Client: The target is GMP synthase (glutamine-hydrolyzing).

Target sequence: MGKRLLYLGNGRKFQSIAKLDDRFEAWGLKVDRYWAYDSQFPETLKGYDGIFLSGSPHGAYEDVPFILREHDLIREAAELEIPMLGICFGSQILASALCGRNQVFRRTSCEIAYKDLPLTEAARTDKLCRDLVDSAYMFVWHNDEVKAAHPDMTILAYSDDCPNHIWRYKDKDIWGIQGHPEVTKAQAIMWFEENRERMTLDGADIDDLKAQAHEAAEAKTMLTRFAELVQNA

Starting minibinder: MKKAIELAKRIAEKYSDKNIEVKIAIKPNGKFRGVKAYIDDTPKDQPYTGPNAEVIINDDDKLYIYGSDEESELYKEAKKIGEEVLK

Structure prediction before any mutation:
């Protein structure tokens, strides 16, 4: 019987391209899906061995009801020592809840590209990153950013444009990934076509993105390491 | 291009007291690609609190609307402006 993962969907239910919740199930976890975007939350965190927080069209700094409730959930989960992984918006709301509402801000320019994200020295011993070599390659697309300077954040990866791409909270099993580790090459190509207008206006050349798309083994490794961590909790 | 610039003008006028961002994209060959108007429903110069909306009119005069909350008054108003510009 598999360990239980709470999957918090912060985007619209039918717009997820990656279907990472299904992948977590294929990796052996029992996934309970709640669409926080639609104000659906579990009554209790009792019995969850891990939490995953997805991306969203919202900003983590917004004062909308589901975002405020999710802040409370994150704080409770951290007190209960439940492992957590947040991507994109999920990384931002983790930072906002645990390190302060002022940790997330609107960027003056969009970071949108495939990037090799150099790993820091701290990543060499980090449970999520230690099996990576020099960098993590993934698609990044964000207009909001988590500040890098906070005593409770350990920065694990960065880019030339964003000093905080992967981070860990204190010595807890809580990570944020600003990029999109969840998309495969095929899914990324579909995502680029479905969002061609938005991505182009954010500064991307779609043909260049397609040419740069390939298997992101480091991103998959981080996701499978989180799943293994939850499974062995 | 004419309709896309009109979108930018109407958004800037309507939401002059909010946080707005307008981007104009040009193709590598120098021709117009589109305008995106982004609005955060927060008083100007205050920290962003949302909700938000994005309105795009591209070089084929097609309208695209996005936002954090499609039921917000902001989203509905921004969509209406885009539709009116294209008439």

Consultant: All structures and binding effects discussed here are computed predictions, not laboratory measurements.

Client: The binder's R33, on strand 2, forms a salt bridge with target E197 and rests against T200. Is R to N at position 33 neutral for binding?

Consultant: No, it's predicted to be very detrimental. The variant has no reliable placement on the target, probably because short, uncharged asparagine cannot replace the salt bridge.

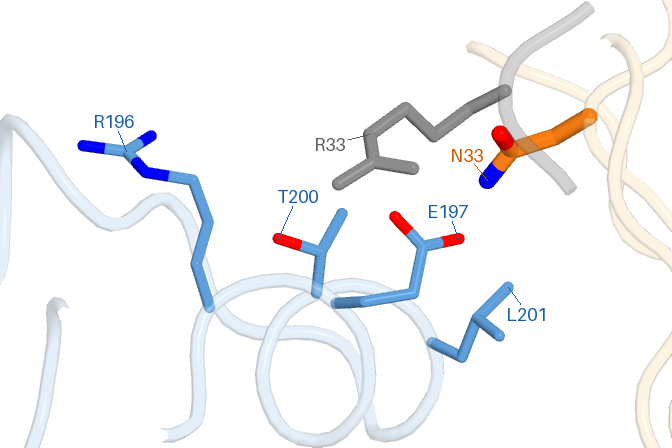
R to N at position 33, with the old side chain gray, the new one orange, and target R196, E197, T200 and L201 blue. Each close-up shows one of several predicted models, with close polar atoms joined by dashes; the text follows the consensus of the predictions, so the two can differ.

Client: Binder loop residue S68 lies against target H58, and its backbone hydrogen-bonds to target Y37 and H58. Explain what S to E at position 68 does.

Consultant: It severely impairs predicted binding, leaving the docking uncertain. Glutamate may be too large here, or repelled by target E62.

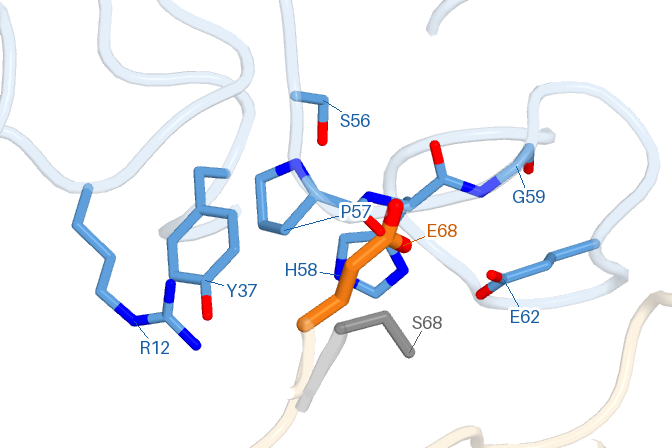
S to E at position 68, overlaid on the earlier pose near target R12, Y37, H58 and E62.

Client: On binder strand 3, N58 hydrogen-bonds to target E197. Which binds more tightly, the incumbent or the variant with N to L at position 58?

Consultant: The incumbent, still the starting design, by a wide predicted margin. No convincing complex emerges, plausibly because leucine's side chain cannot donate that hydrogen bond.

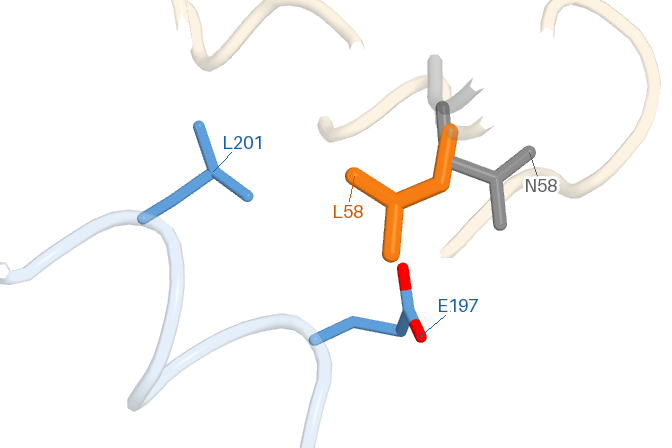
N to L at position 58, overlaid on the earlier pose near target E197 and L201.

Client: I56, on the same strand, nestles against target R198 and L201. What happens if I introduce I to K at position 56?

Consultant: Predicted binding drops steeply, with no dependable pose. Lysine likely spoils a hydrophobic contact while bringing positive charge toward R198.

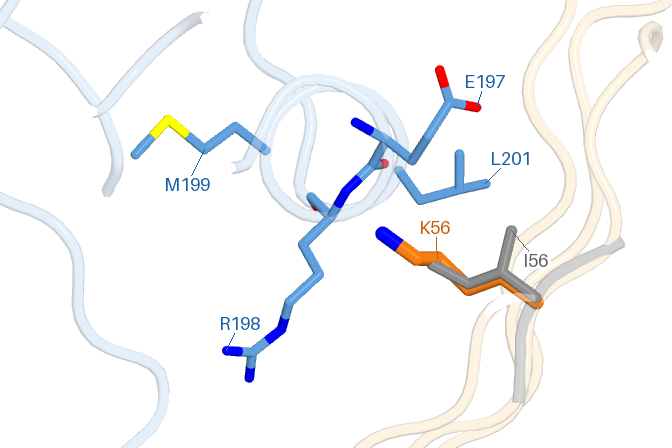
I to K at position 56, overlaid on the earlier pose near target E197, R198, M199 and L201.

Client: Binder loop residue D60 has no consistent target contact. Is D to E at position 60 neutral?

Consultant: No, it's predicted to be beneficial, and this variant becomes the incumbent. E60 keeps the charge and adds length but also lacks a steady partner, so contacts don't explain the gain.

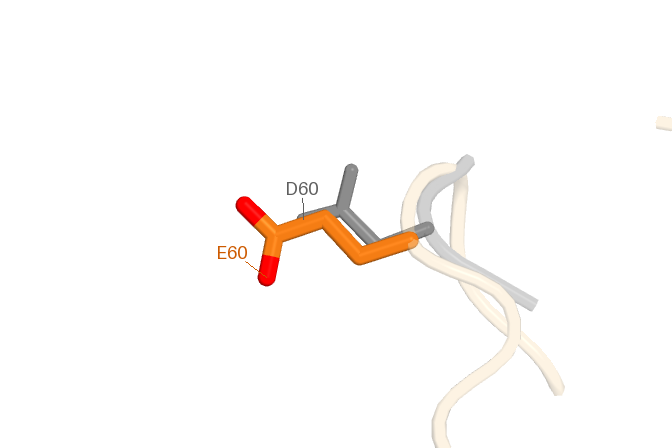
D to E at position 60, with no target residue close enough to draw.

Client: Back to binder R33, which meets target E197 and T200. Explain what R to L at position 33 does.

Consultant: It greatly weakens modelled binding. Leucine only grazes T200, and binder K23 loses its salt bridge to target D202. Both replacements tried here remove the positive charge, suggesting that pairing with E197 matters.

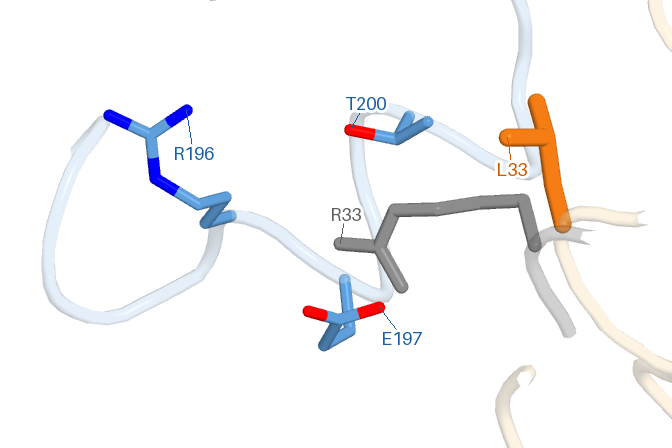
R to L at position 33, beside target R196, E197 and T200.

Client: That K23, on strand 1, pairs with target D202 in the incumbent. Which binds more tightly, the incumbent or K to V at position 23?

Consultant: The predictions strongly favor the incumbent. The variant's placement is uncertain, presumably because valine has neither the reach nor the charge to engage D202.

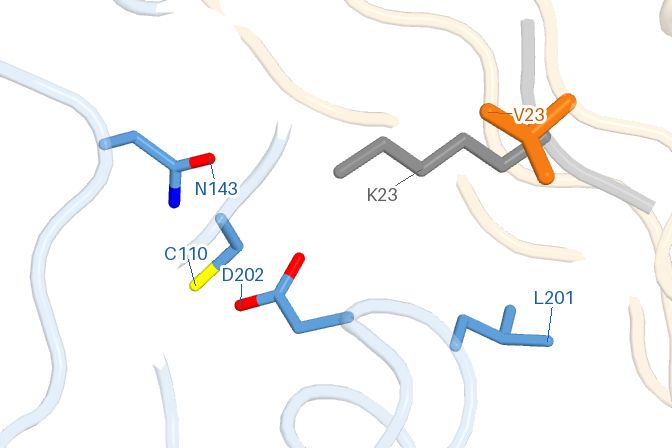
K to V at position 23, beside target C110, N143, L201 and D202.

Client: What if I repeat N to L at position 58, replacing the hydrogen-bond partner of target E197, now that the binder carries E60?

Consultant: Predicted binding again falls sharply, without a trustworthy pose. E60 apparently cannot compensate for losing that polar contact.

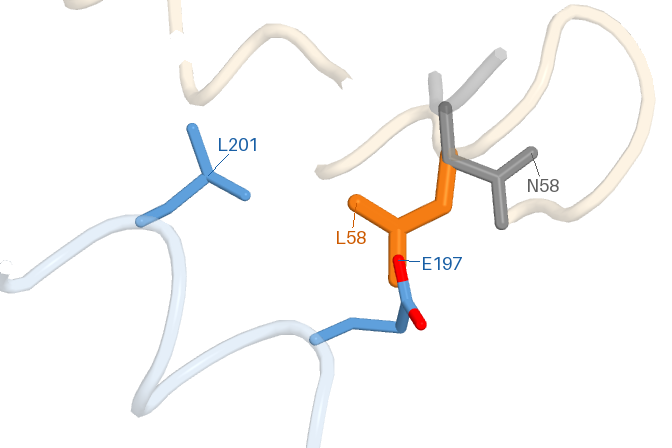
N to L at position 58, superimposed on the earlier pose beside target E197 and L201.

Client: On binder strand 4, the backbone of G67 hydrogen-bonds to target R12. Is G to Q at position 67 neutral?

Consultant: No, it's computed to be highly detrimental. Glutamine merely brushes target P57, and binder Y38 loses its hydrogen bond to target R106. A side chain may prevent the close backbone approach that glycine allows.

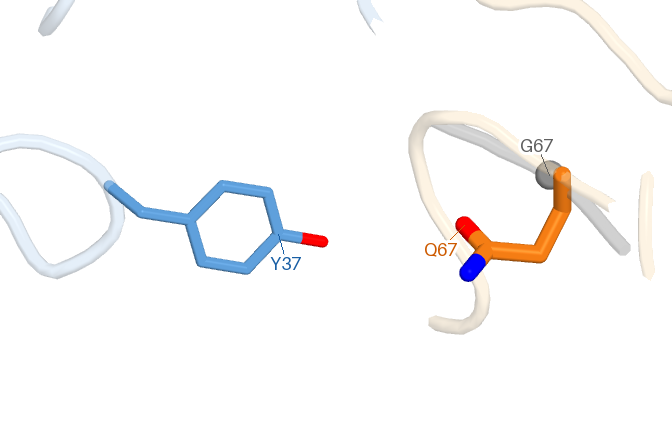
G to Q at position 67, beside target Y37.

Client: Binder loop residue P51 only skims target E62. Explain what P to A at position 51 does.

Consultant: It badly impairs predicted binding. Alanine skims E62 too, and binder T49 even gains packing against target D63, so contacts don't account for the loss. Proline's rigidity may help shape the loop.

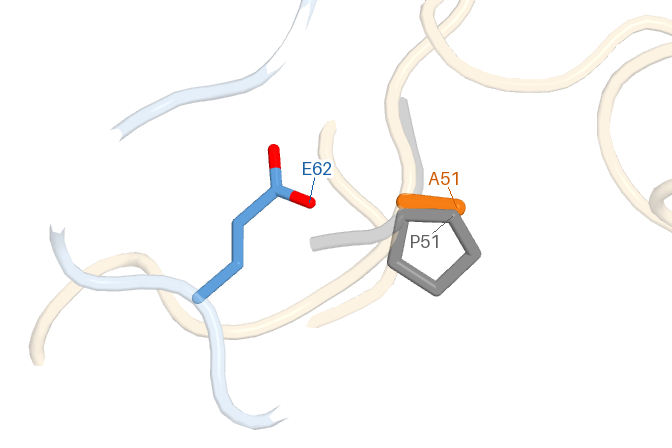
P to A at position 51, beside target E62.

Client: K36, on binder strand 2, lies along target L201 and forms a salt bridge with D202. How does K to N at position 36 compare with the incumbent?

Consultant: The incumbent is expected to bind far more tightly. The variant finds no clear docking position, probably because asparagine lacks both lysine's long hydrocarbon stem and its charged tip.

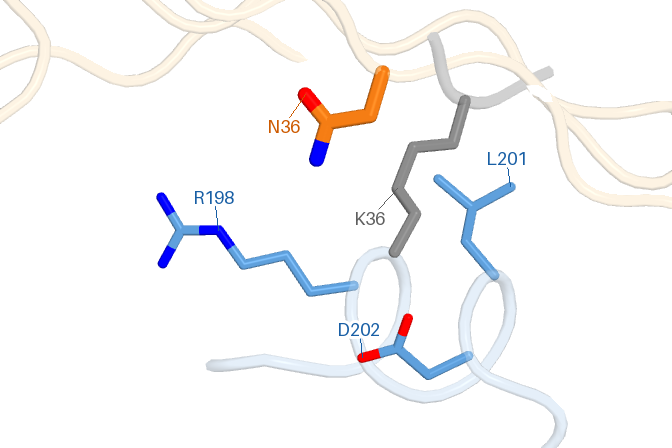
K to N at position 36, beside target R198, L201 and D202.

Client: Returning to binder P51 and its faint contact with target E62, what happens with P to N at position 51?

Consultant: Modelled binding decreases greatly. The pose shifts, leaving asparagine just touching target Y37. Binder Y38 and Y48 lose hold of target R106, and binder D40 approaches the like-charged target E62. As with alanine, a looser loop could be responsible.

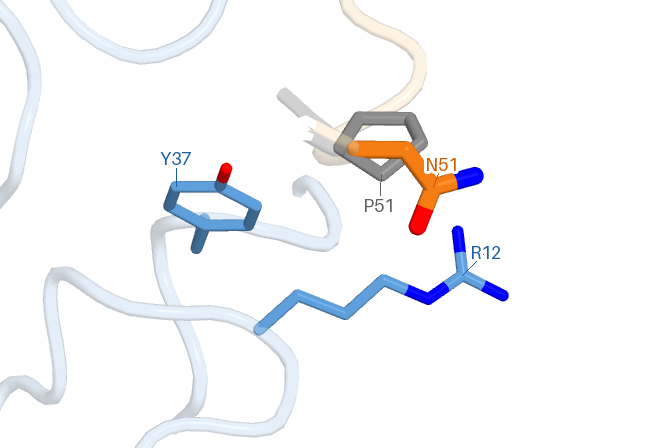
P to N at position 51, with the old binder overlaid on the new pose near target R12 and Y37.

Client: Binder loop residue E70 leans on target R12 and forms a salt bridge with it. Is E to L at position 70 neutral?

Consultant: No, it's predicted to do major harm, and no reliable pose remains. Leucine could offer packing, so the missing negative charge is the likelier cause.

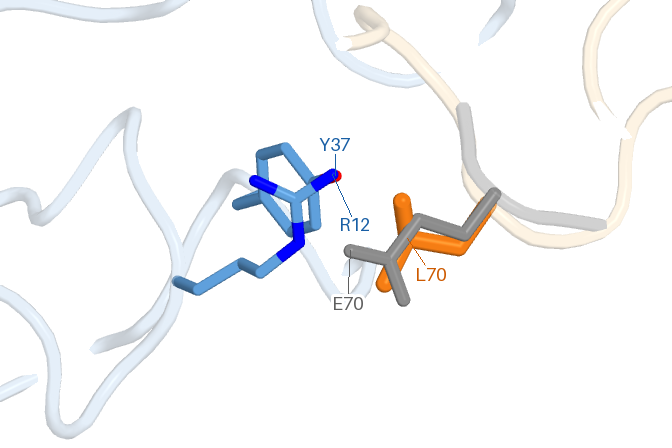
E to L at position 70, overlaid on the earlier pose near target R12 and Y37.

Client: Y48, in a binder loop, sits against target Y61 and R106. Explain what Y to R at position 48 does.

Consultant: It enhances predicted binding and joins E60 in the incumbent. Arginine keeps both contacts, adding a hydrogen bond to Y61 and a salt bridge to target D144, while binder T49 settles against target D63. These gains may outweigh the like charge near R106 and the loss of binder Y38's hydrogen bond to it.

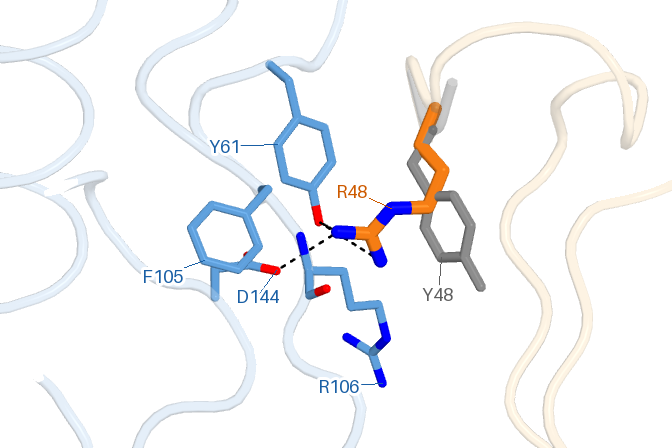
Y to R at position 48, beside target Y61, F105, R106 and D144.

Client: On binder strand 1, E21 meets target R106 through packing and a salt bridge. Which binds more tightly, the incumbent or E to Y at position 21?

Consultant: The incumbent, by far, in the predictions. Tyrosine hardly contacts R106, and binder T49, N52 and G67 lose their hydrogen bonds to target D63, E62 and R12, respectively. The charge pair may keep the wider interface aligned.

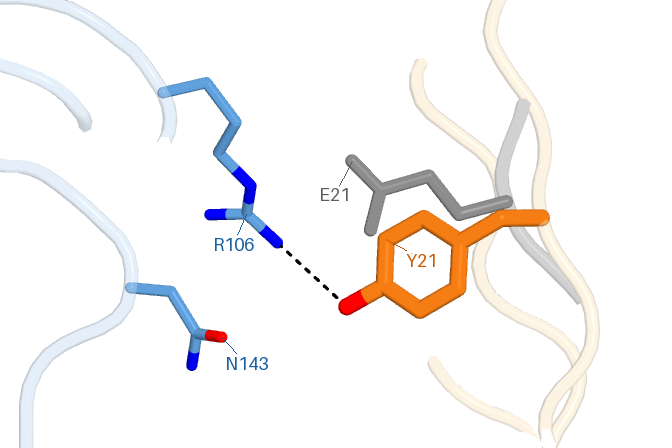
E to Y at position 21, beside target R106 and N143.

Client: N19, also on binder strand 1, makes no lasting target contact. What happens if I introduce N to H at position 19?

Consultant: Predicted binding increases, and the mutation is kept. Histidine makes no lasting contact either, and binder I56 loses its packing against target R198, so the contacts leave this gain unexplained.

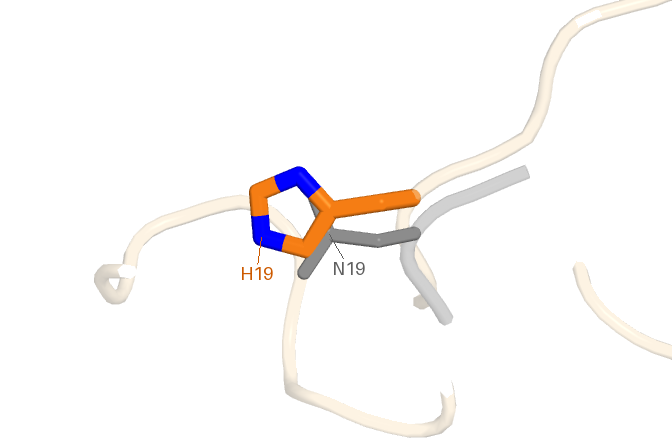
N to H at position 19, with no target residue close enough to draw.

Client: Which design is best overall?

Consultant: The one combining D to E at position 60, Y to R at position 48 and N to H at position 19. It is predicted to bind far better than the start, with a confidently modelled interface.

Final sequence: MKKAIELAKRIAEKYSDKHIEVKIAIKPNGKFRGVKAYIDDTPKDQPRTGPNAEVIINDEDKLYIYGSDEESELYKEAKKIGEEVLK

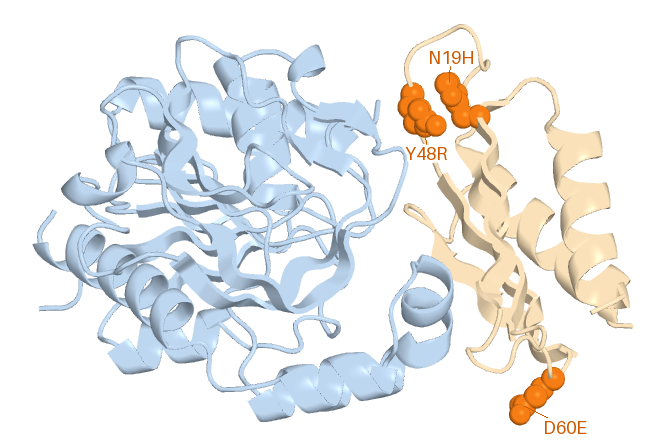
The final complex, with the target pale blue, the binder pale orange and side chains differing from the start as orange spheres.

Client: What does this target want from a binder?

Consultant: The predictions favor complementary charges: long, positive side chains at binder positions 23 and 36 for target D202 and at 33 for target E197, and glutamates at 21 and 70 for target R106 and R12. They also favor a hydrogen-bond donor at binder position 58 for E197 and a hydrophobic residue at 56 against target L201.

Arginine is preferred to tyrosine at binder position 48, against target Y61 and R106, although its hydrogen bond and salt bridge are absent from the final model. Binder H19 and E60 help without steady target contacts.

The predictions argue against removing those matched charges, making binder position 58 hydrophobic or 56 positive, enlarging binder G67 or S68 where the backbone meets the target, and replacing binder P51, however slight its contact looks.